The most distinctive residue of this site was an isoleucine set between a glycine and a proline, where both chains of the starting antibody Fv met it. It belonged to the target, the NPC intracellular cholesterol transporter 2-like protein of Bolinopsis microptera. All structures and outcomes here were computed, and none was checked by experiment.

Target sequence: MVSPRTFLFLFFSLCVCYGVDLAHKDCGSTGEVIKVFSEDCADPVCKAKKGHSYQIQMEFKPAGQVTTLKALLYGVISGIPIPFPLPQPDGCVACGNVCPISAATDSTYSAALKVESAYPAIKIVSRWILQDQDSVKVICIEIPVVIIS

Starting Fv: VH: EVQLQESGPSLVKPSQTLSLTCSVTGDSITSDVWSWIRKFPGNKLEYMGYIFYAGFTYYHPSLKSRISITRDTSKNQYYLQLNSVTTEDTATYYCARGDMAYWGQGTSVTVSS VL: DIVLTQSPATLSVTPGDSVSLSCRASQSIHTYLHWYQQKSHESPRLLIKYANKRASGIPSRFSGSGSGTDFTLSINSVETEDFGMYFCQQSEEEHITFGGGTKLEIK

Backbone model:
């Protein structure tokens, strides 16, 4: 029996090679951020419509060995970082990664985010964190997003 | 102009539940993050928690077992409930909008026999 | 918890003096540091957001600086209405914390 989540993940979670480079800022990455992009955005500051899904992809190199990798997403709304669930928070299985990941190995994390109709139409900063087994922030980046109706 | 106003009892007995209301005018509580903060005697501020439009809440870990933040969007109000209070809960309680540019006047609550 | 340590605890000055208040974080909070003023019998008033951006309506004599763990609120030419408590607050994580405060008082 194929799980609906498993089917959706395999069908919609394939990592891509192209998209619009997204504006972003570092917030404490210990690894190297290579690029951050989306095939679903038209501009470097993504205008995300309610009811639509947006794939965000980041490519990186960890500074040391990573045996577990947990992805976290926060929406920074009016200065408060609010956690949002990710459909695949395990970075060891995303985009063909296999843990342990050796230092300096080209690695990818991607997530498709649904903009719920209940979200307010506001400008937010999305804060993306990939944590290793020691809760070290391998990646910490902030990506501005404008949620529109 | 956004305005927030706290209301509720100024005196609560130990072991009882403290219930406070924040009434908001000039903005809809459906569009932002809405917070409760308290100031203890001695000027120590503690962030108690928030409620976000979709019903997401956050609570200070030391309060997690006793606190509830709820809202009524039809009245444009949100609420603080703190169960099993002790004298250590004596404080001035404030409501604030998430960017904390707008605060209520504060309401002084004493927990005493 | 991210601990914010403010110093000095009390700063006594004469109107017209220029002063600096310190806030030090127990770990990097990048620029997610905010400053508030609270006068007696009033609610806190947001002064500076994101380390160095004045909030709407705040006089230009208030400025903020710093990043990482060390932050400063500067008041150029203190006015009589500036006396009161000053608090820093971090928003690096949803577990928001405040500093212990600095009392600015007339000498």

HC and LC mark the binder's heavy and light chains, each numbered sequentially, and residues without either label are the target's. That isoleucine, Ile80, lay with Ile77 and Ile82 in a hydrophobic patch covered by HC Val33, HC Tyr50, HC Phe52 and LC Ile96. The light chain also reached a charged region formed by Arg127, Lys137 and Glu142. Each round was built on and compared with the best design so far, called the reference.

## Round 1: HC S31E and LC E94K

Together, HC S31E and LC E94K were predicted to diminish binding sharply. HC Ser31 in CDR-H1 had grazed Pro120 and Ile122, while LC Glu94 in CDR-L3 had rested against Pro83. One swap added a charge near nonpolar residues and the other reversed a charge, but the variant could not be placed reliably on the target, so the cause stayed unclear.

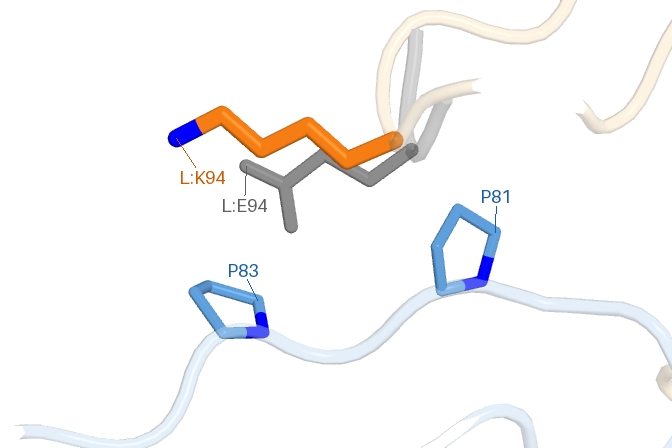
LC E94K near Pro81 and Pro83, with the old side chain gray, the new one orange and target residues blue. Here and below, any dashes link polar atoms that lie close in one sampled model; the text follows the consensus of the predictions, so the two can differ.

## Round 2: LC S91L and LC E92D

The CDR-L3 pair LC S91L and LC E92D scored far above the reference. LC Ser91 had hydrogen bonded to the Gly79 backbone, whereas leucine lightly touched Gly79, Ile80, Pro81 and Arg127. The shorter LC Asp92 kept both the backbone hydrogen bond to Arg127 and the salt bridge to Lys137. LC Tyr32 gained contact with Cys27, and HC Asp99 lost its backbone bond and packing with Ser78.

A nonpolar side chain may have suited the edge of the hydrophobic patch, though neither swap was tested alone. Both were carried forward.

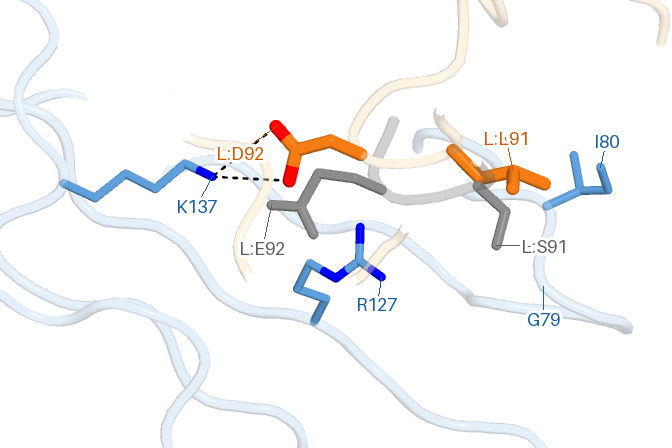
LC S91L and LC E92D with Gly79, Ile80, Arg127 and Lys137.

## Round 3: HC G98S

The calculation disfavored HC G98S. The CDR-H3 glycine had only brushed Ser78 and Ile80, and serine pressed against Ile80. The closer contact may have crowded the isoleucine, or the short loop may have needed glycine's backbone freedom.

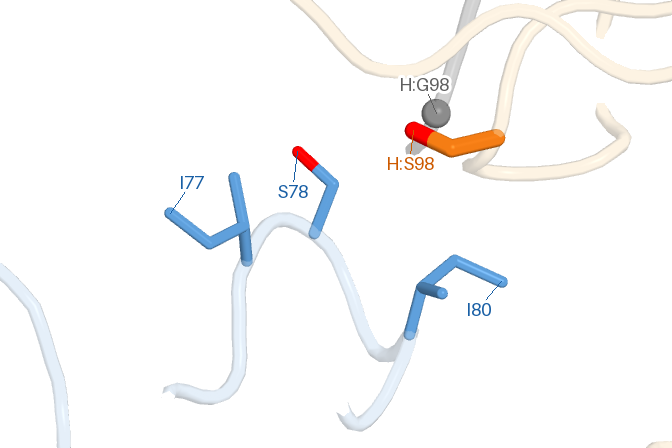
HC G98S beside Ile77, Ser78 and Ile80.

## Round 4: LC L91E and LC E94Y

Combining LC L91E with LC E94Y was predicted to destabilize the complex severely. LC Glu91 replaced leucine's light contacts with a salt bridge and a backbone hydrogen bond to Arg127, and LC Tyr94 lay against Tyr74 instead of Pro83. HC Asp99 regained its hold on Ser78, but LC Ile96 came off Ile80. The new polar bonds perhaps failed to repay the lost hydrophobic contact and the cost of stripping water from a carboxylate.

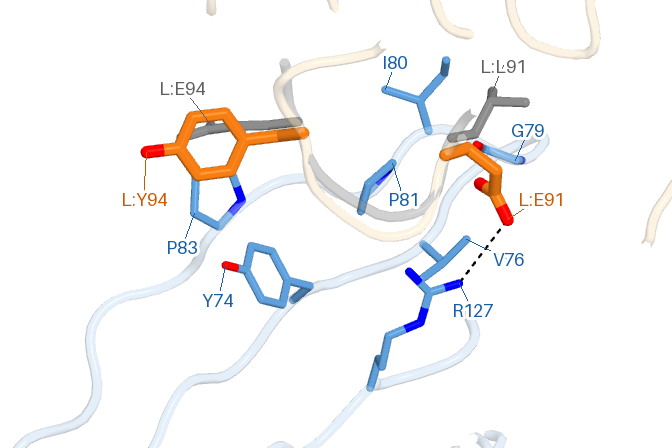
LC L91E and LC E94Y with Tyr74, Ile80, Pro83 and Arg127.

## Round 5: HC Y58N

HC Y58N was predicted to boost binding. This CDR-H2 tyrosine had made no lasting contact with the target, and asparagine just reached Pro83. The clearer change was indirect, as LC Glu94 gained a backbone hydrogen bond to Tyr74. A smaller residue may have let CDR-L3 settle against that strand. The swap joined the reference.

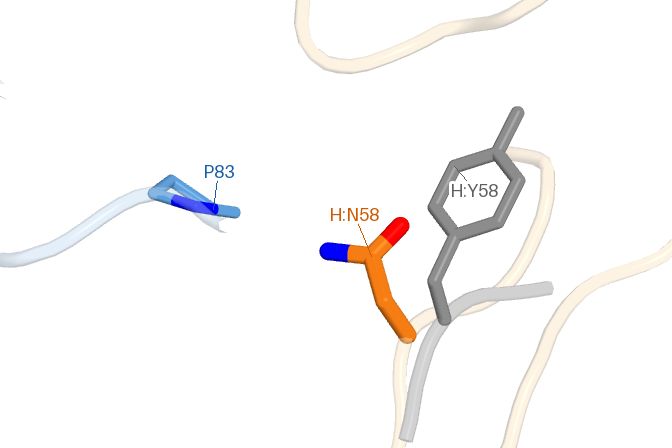
HC Y58N next to Pro83.

## Round 6: HC G98L

With HC G98L, the design scored far below the reference. Leucine leaned on Ile80, which glycine had only skimmed, and CDR-L3 rearranged. LC Glu94 lost its Tyr74 bond and Pro83 contact, while LC Glu93 met Tyr74 and Ile129 and formed a salt bridge with Arg127. Leucine should suit an isoleucine chemically, so a loss larger than serine's suggested a lack of room.

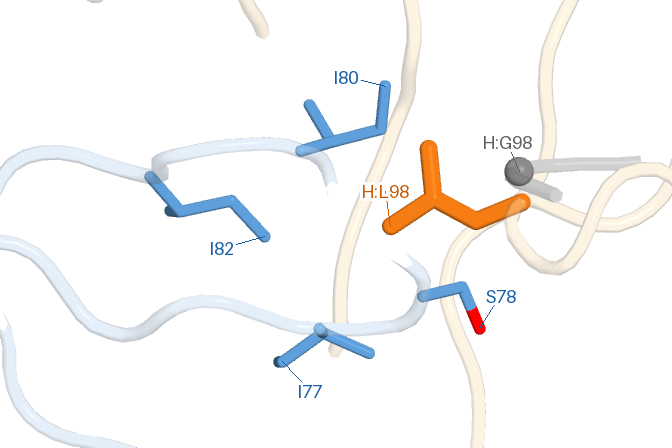
HC G98L among Ile77, Ser78, Ile80 and Ile82.

## Round 7: LC Y32T and LC L91A

Making both LC Y32T and LC L91A was disfavored by the calculation. LC Tyr32 in CDR-L1 had lain against Cys27 and Arg127 and hydrogen bonded to Glu142, but threonine kept only a faint touch on Arg127. LC Ala91 traded leucine's light contacts for a backbone bond to Arg127, and LC His30 picked up Gly28. The two smaller side chains probably left this region underfilled.

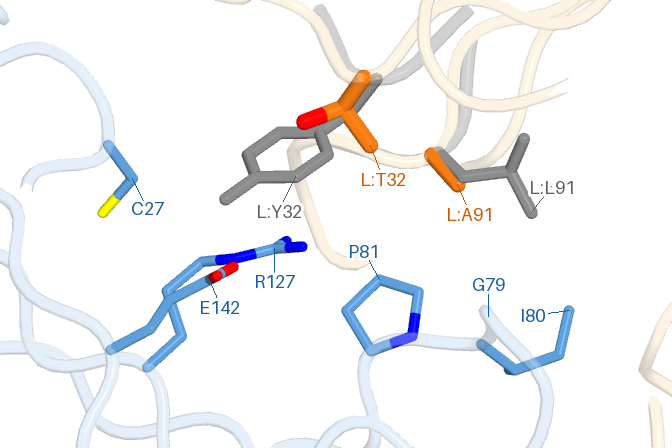
LC Y32T and LC L91A with Cys27, Ile80, Arg127 and Glu142.

## Round 8: LC Y32W and LC D92Q

Predicted binding diminished with LC Y32W and LC D92Q. Tryptophan covered Cys27, Arg127, Cys140 and Glu142 but lacked tyrosine's hydrogen bond to Glu142. Glutamine kept the backbone bond to Arg127 while reducing the Lys137 salt bridge to a neutral hydrogen bond.

New backbone bonds joined LC Ser28 to Lys137 and LC Leu91 to Arg127, and LC Glu94 lost its bond to Tyr74. Broader coverage apparently did not replace well-matched polar partners.

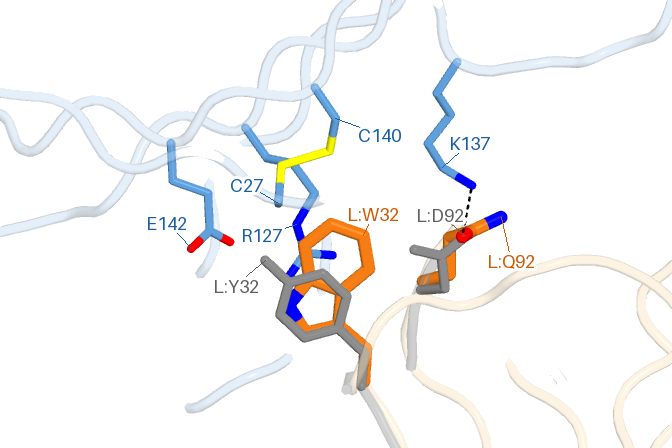
LC Y32W and LC D92Q with Cys27, Arg127, Lys137, Cys140 and Glu142.

## Round 9: HC Y50G and LC I96L

The calculation strongly disfavored HC Y50G with LC I96L. HC Tyr50 in CDR-H2 had covered Ile80 and Ile82, and glycine made no lasting contact. LC Leu96 still met Ile80 as isoleucine had, while the bond from LC Glu94 to Tyr74 disappeared. Removing an aromatic ring from the hydrophobic patch seemed the likelier cause, though it was not tested separately.

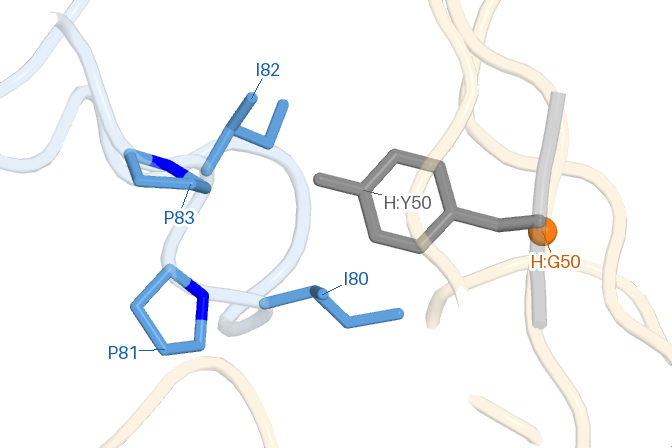
HC Y50G facing Ile80, Pro81, Ile82 and Pro83.

## Round 10: LC Y32Q and LC L91Y

LC Y32Q plus LC L91Y scored well below the reference, by a wide margin. Glutamine only grazed Cys27, Arg127 and Glu142, giving up tyrosine's close fit and hydrogen bond. LC Tyr91 settled on Pro81, which leucine had merely brushed.

HC Phe56 gained Ile82 and Pro83, and HC Asp99 closed on Ser78. However, LC Asp92 lost its Lys137 salt bridge, and LC Glu94 lost its Tyr74 bond and Pro83 contact. Such scattered changes suggested that the Fv had shifted at the light chain's expense.

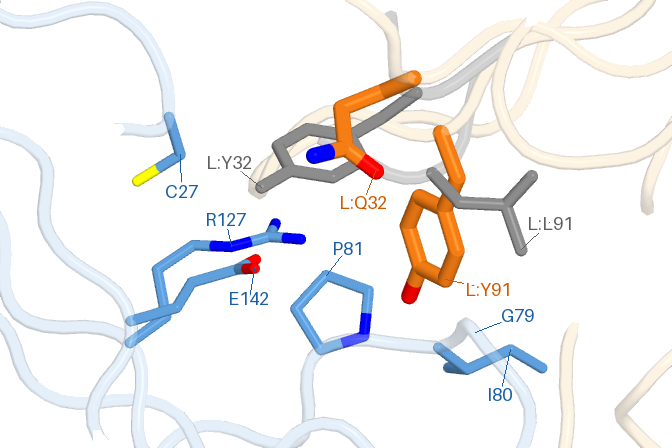
LC Y32Q and LC L91Y with Cys27, Pro81, Arg127 and Glu142.

## Round 11: HC F56L and HC N58F

In CDR-H2, HC F56L and HC N58F were together predicted to destabilize the complex. HC Phe56 had lightly touched Ala118 and HC Asn58 had done the same with Pro83, but neither replacement stayed in contact with the target. LC Glu94 lost its Tyr74 bond, consistent with a ring at HC position 58 hindering CDR-L3.

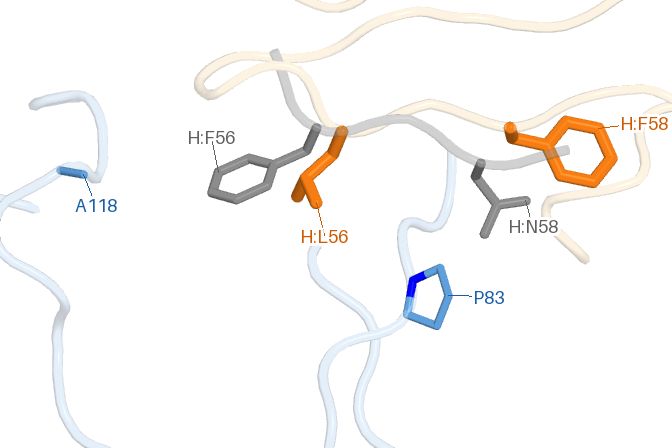
HC F56L and HC N58F near Pro83 and Ala118.

## Round 12: HC G98S and LC H30M

A large drop in binding was predicted for HC G98S with LC H30M. Serine again pressed on Ile80. In CDR-L1, methionine kept histidine's contact with Cys27 and added Gly28. Serine alone had cost less, on an earlier reference, so methionine may have added to the loss, although its contacts did not show why.

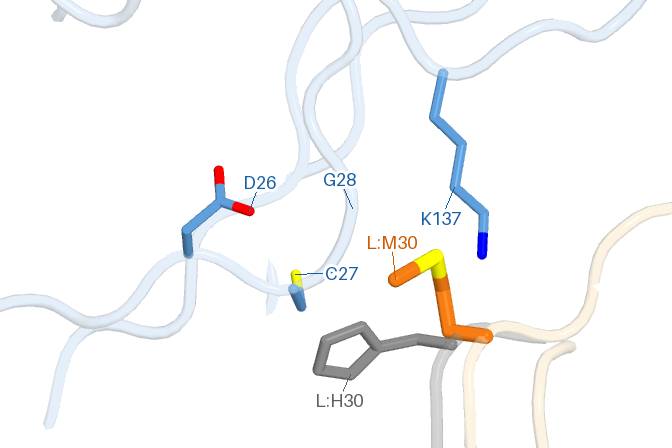
LC H30M beside Asp26, Cys27, Gly28 and Lys137.

## Round 13: HC N58R

On its own, HC N58R scored below the reference. Arginine lay more firmly against Pro83 than asparagine had, but LC Glu94 lost both that proline and its Tyr74 bond. LC Glu93 instead met Tyr74 and formed a salt bridge with Arg127. As with tyrosine and phenylalanine, a large residue here seemed to keep LC Glu94 from its preferred position.

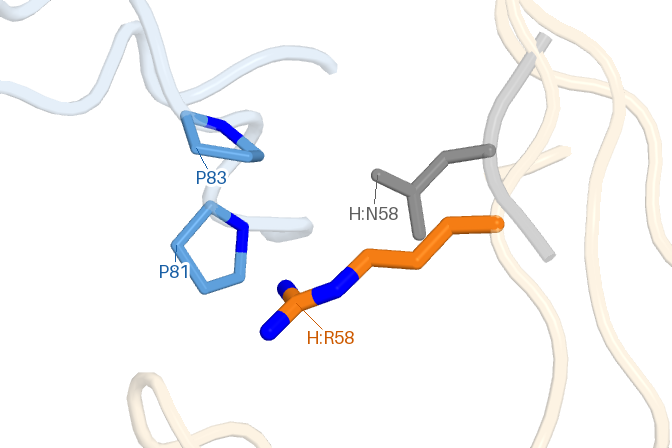
HC N58R near Pro81 and Pro83.

## Round 14: HC G98V and LC D92H

The pairing of HC G98V and LC D92H was heavily disfavored by the calculation. Valine moved into close contact with Ile80, and HC Val33 lost its own contact there, which fitted the idea of crowding. Histidine kept the backbone bond to Arg127 but touched Lys137 without aspartate's salt bridge.

Lys137 gained a hydrogen bond from LC Gln27 and a salt bridge from LC Glu93, and the LC Leu91 backbone bonded to Arg127. These gains evidently fell short, and the bond from LC Glu94 to Tyr74 was also lost.

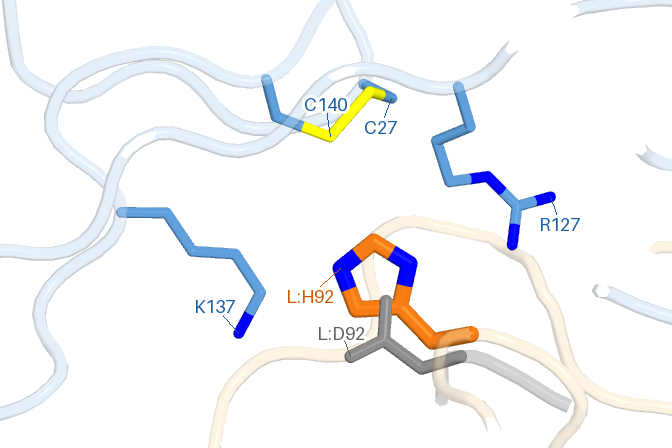
LC D92H with Cys27, Arg127, Lys137 and Cys140.

## Round 15: HC D99H and LC E94I

HC D99H and LC E94I were predicted to destabilize the complex greatly. Where the CDR-H3 aspartate had just touched Ser78, histidine nestled against Ser78 and Gly79 and hydrogen bonded to their backbones. LC Ile94 retained glutamate's contacts with Tyr74 and Pro83 but lost the backbone bond to Tyr74. LC His30 gained Gly28, and LC Tyr32 drew closer to Glu142. These mostly added contacts did not explain so large a loss.

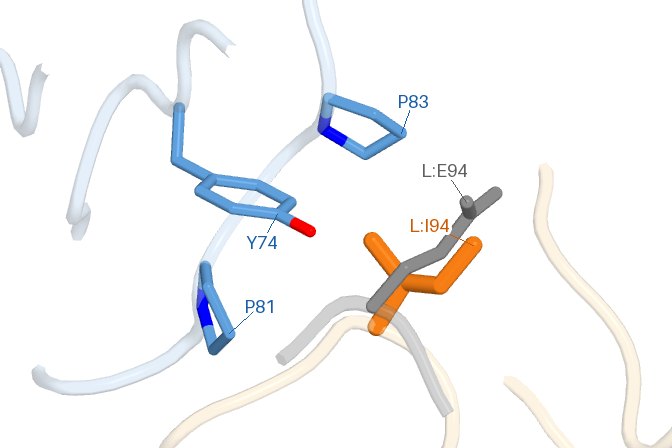
LC E94I with Tyr74, Pro81 and Pro83.

## Round 16: HC G98R and LC I96K

The variant carrying HC G98R and LC I96K scored far below the reference. HC Gly98 had skimmed Ser78 and Ile80, and LC Ile96 had rested on Ile80. The prediction gave no trustworthy arrangement for the new complex, so no new contacts could be read. Long, positively charged side chains were plausibly a poor match for this tight, nonpolar spot.

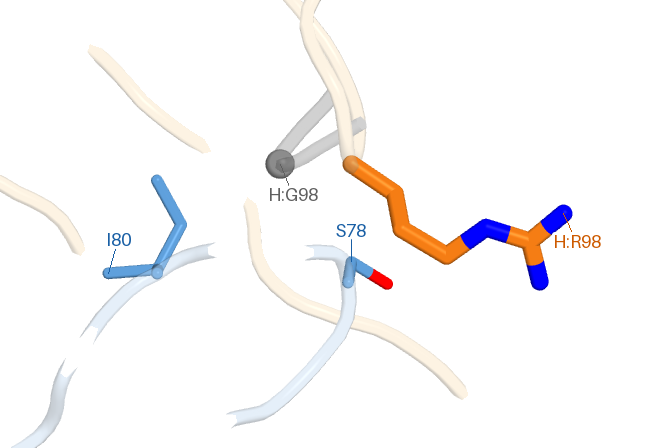
HC G98R near Ser78 and Ile80, with the variant laid onto the earlier design's pose.

## The resulting design

The best design came from round 5 and carried LC S91L, LC E92D and HC Y58N. It scored far above the start, and its interface was predicted with confidence.

Final Fv: VH: EVQLQESGPSLVKPSQTLSLTCSVTGDSITSDVWSWIRKFPGNKLEYMGYIFYAGFTNYHPSLKSRISITRDTSKNQYYLQLNSVTTEDTATYYCARGDMAYWGQGTSVTVSS VL: DIVLTQSPATLSVTPGDSVSLSCRASQSIHTYLHWYQQKSHESPRLLIKYANKRASGIPSRFSGSGSGTDFTLSINSVETEDFGMYFCQQLDEEHITFGGGTKLEIK

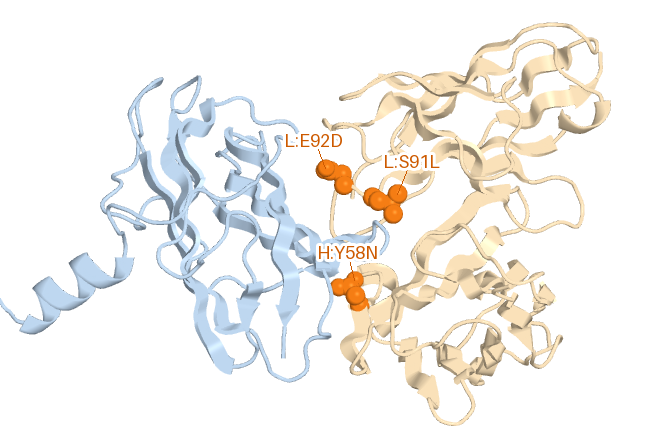
The whole final complex, with the target pale blue, the binder pale orange and side chains that differ from the start as orange spheres.

The predictions favored nonpolar and aromatic cover for the hydrophobic patch: HC Val33, HC Tyr50, HC Phe52 and LC Ile96 over Ile77, Ile80 and Ile82, with HC Phe52 and HC Tyr53 reaching Pro120 and HC Asp32 hydrogen bonding to Ser78. Of these, only HC Tyr50 and LC Ile96 were varied, and never alone. Beside Ile80, glycine was preferred at HC position 98, and leucine at LC position 91 was part of the winning pair.

Around the charged region, the favored design placed LC Tyr32 across Cys27 and Arg127 with a hydrogen bond to Glu142, LC His30 on Cys27, and an acid at LC position 92 for Lys137. A small polar residue at HC position 58 went with LC Glu94 sitting against Tyr74 and Pro83.

The predictions argued against any side chain tried at HC position 98 and against bulk at HC position 58. Less directly, since the evidence came from paired swaps, they argued against new charges beside Ile80, removing the ring at HC position 50, and replacing LC Tyr32, LC Glu94 or the acid at LC position 92. Extra contacts were often disfavored when existing ones were displaced.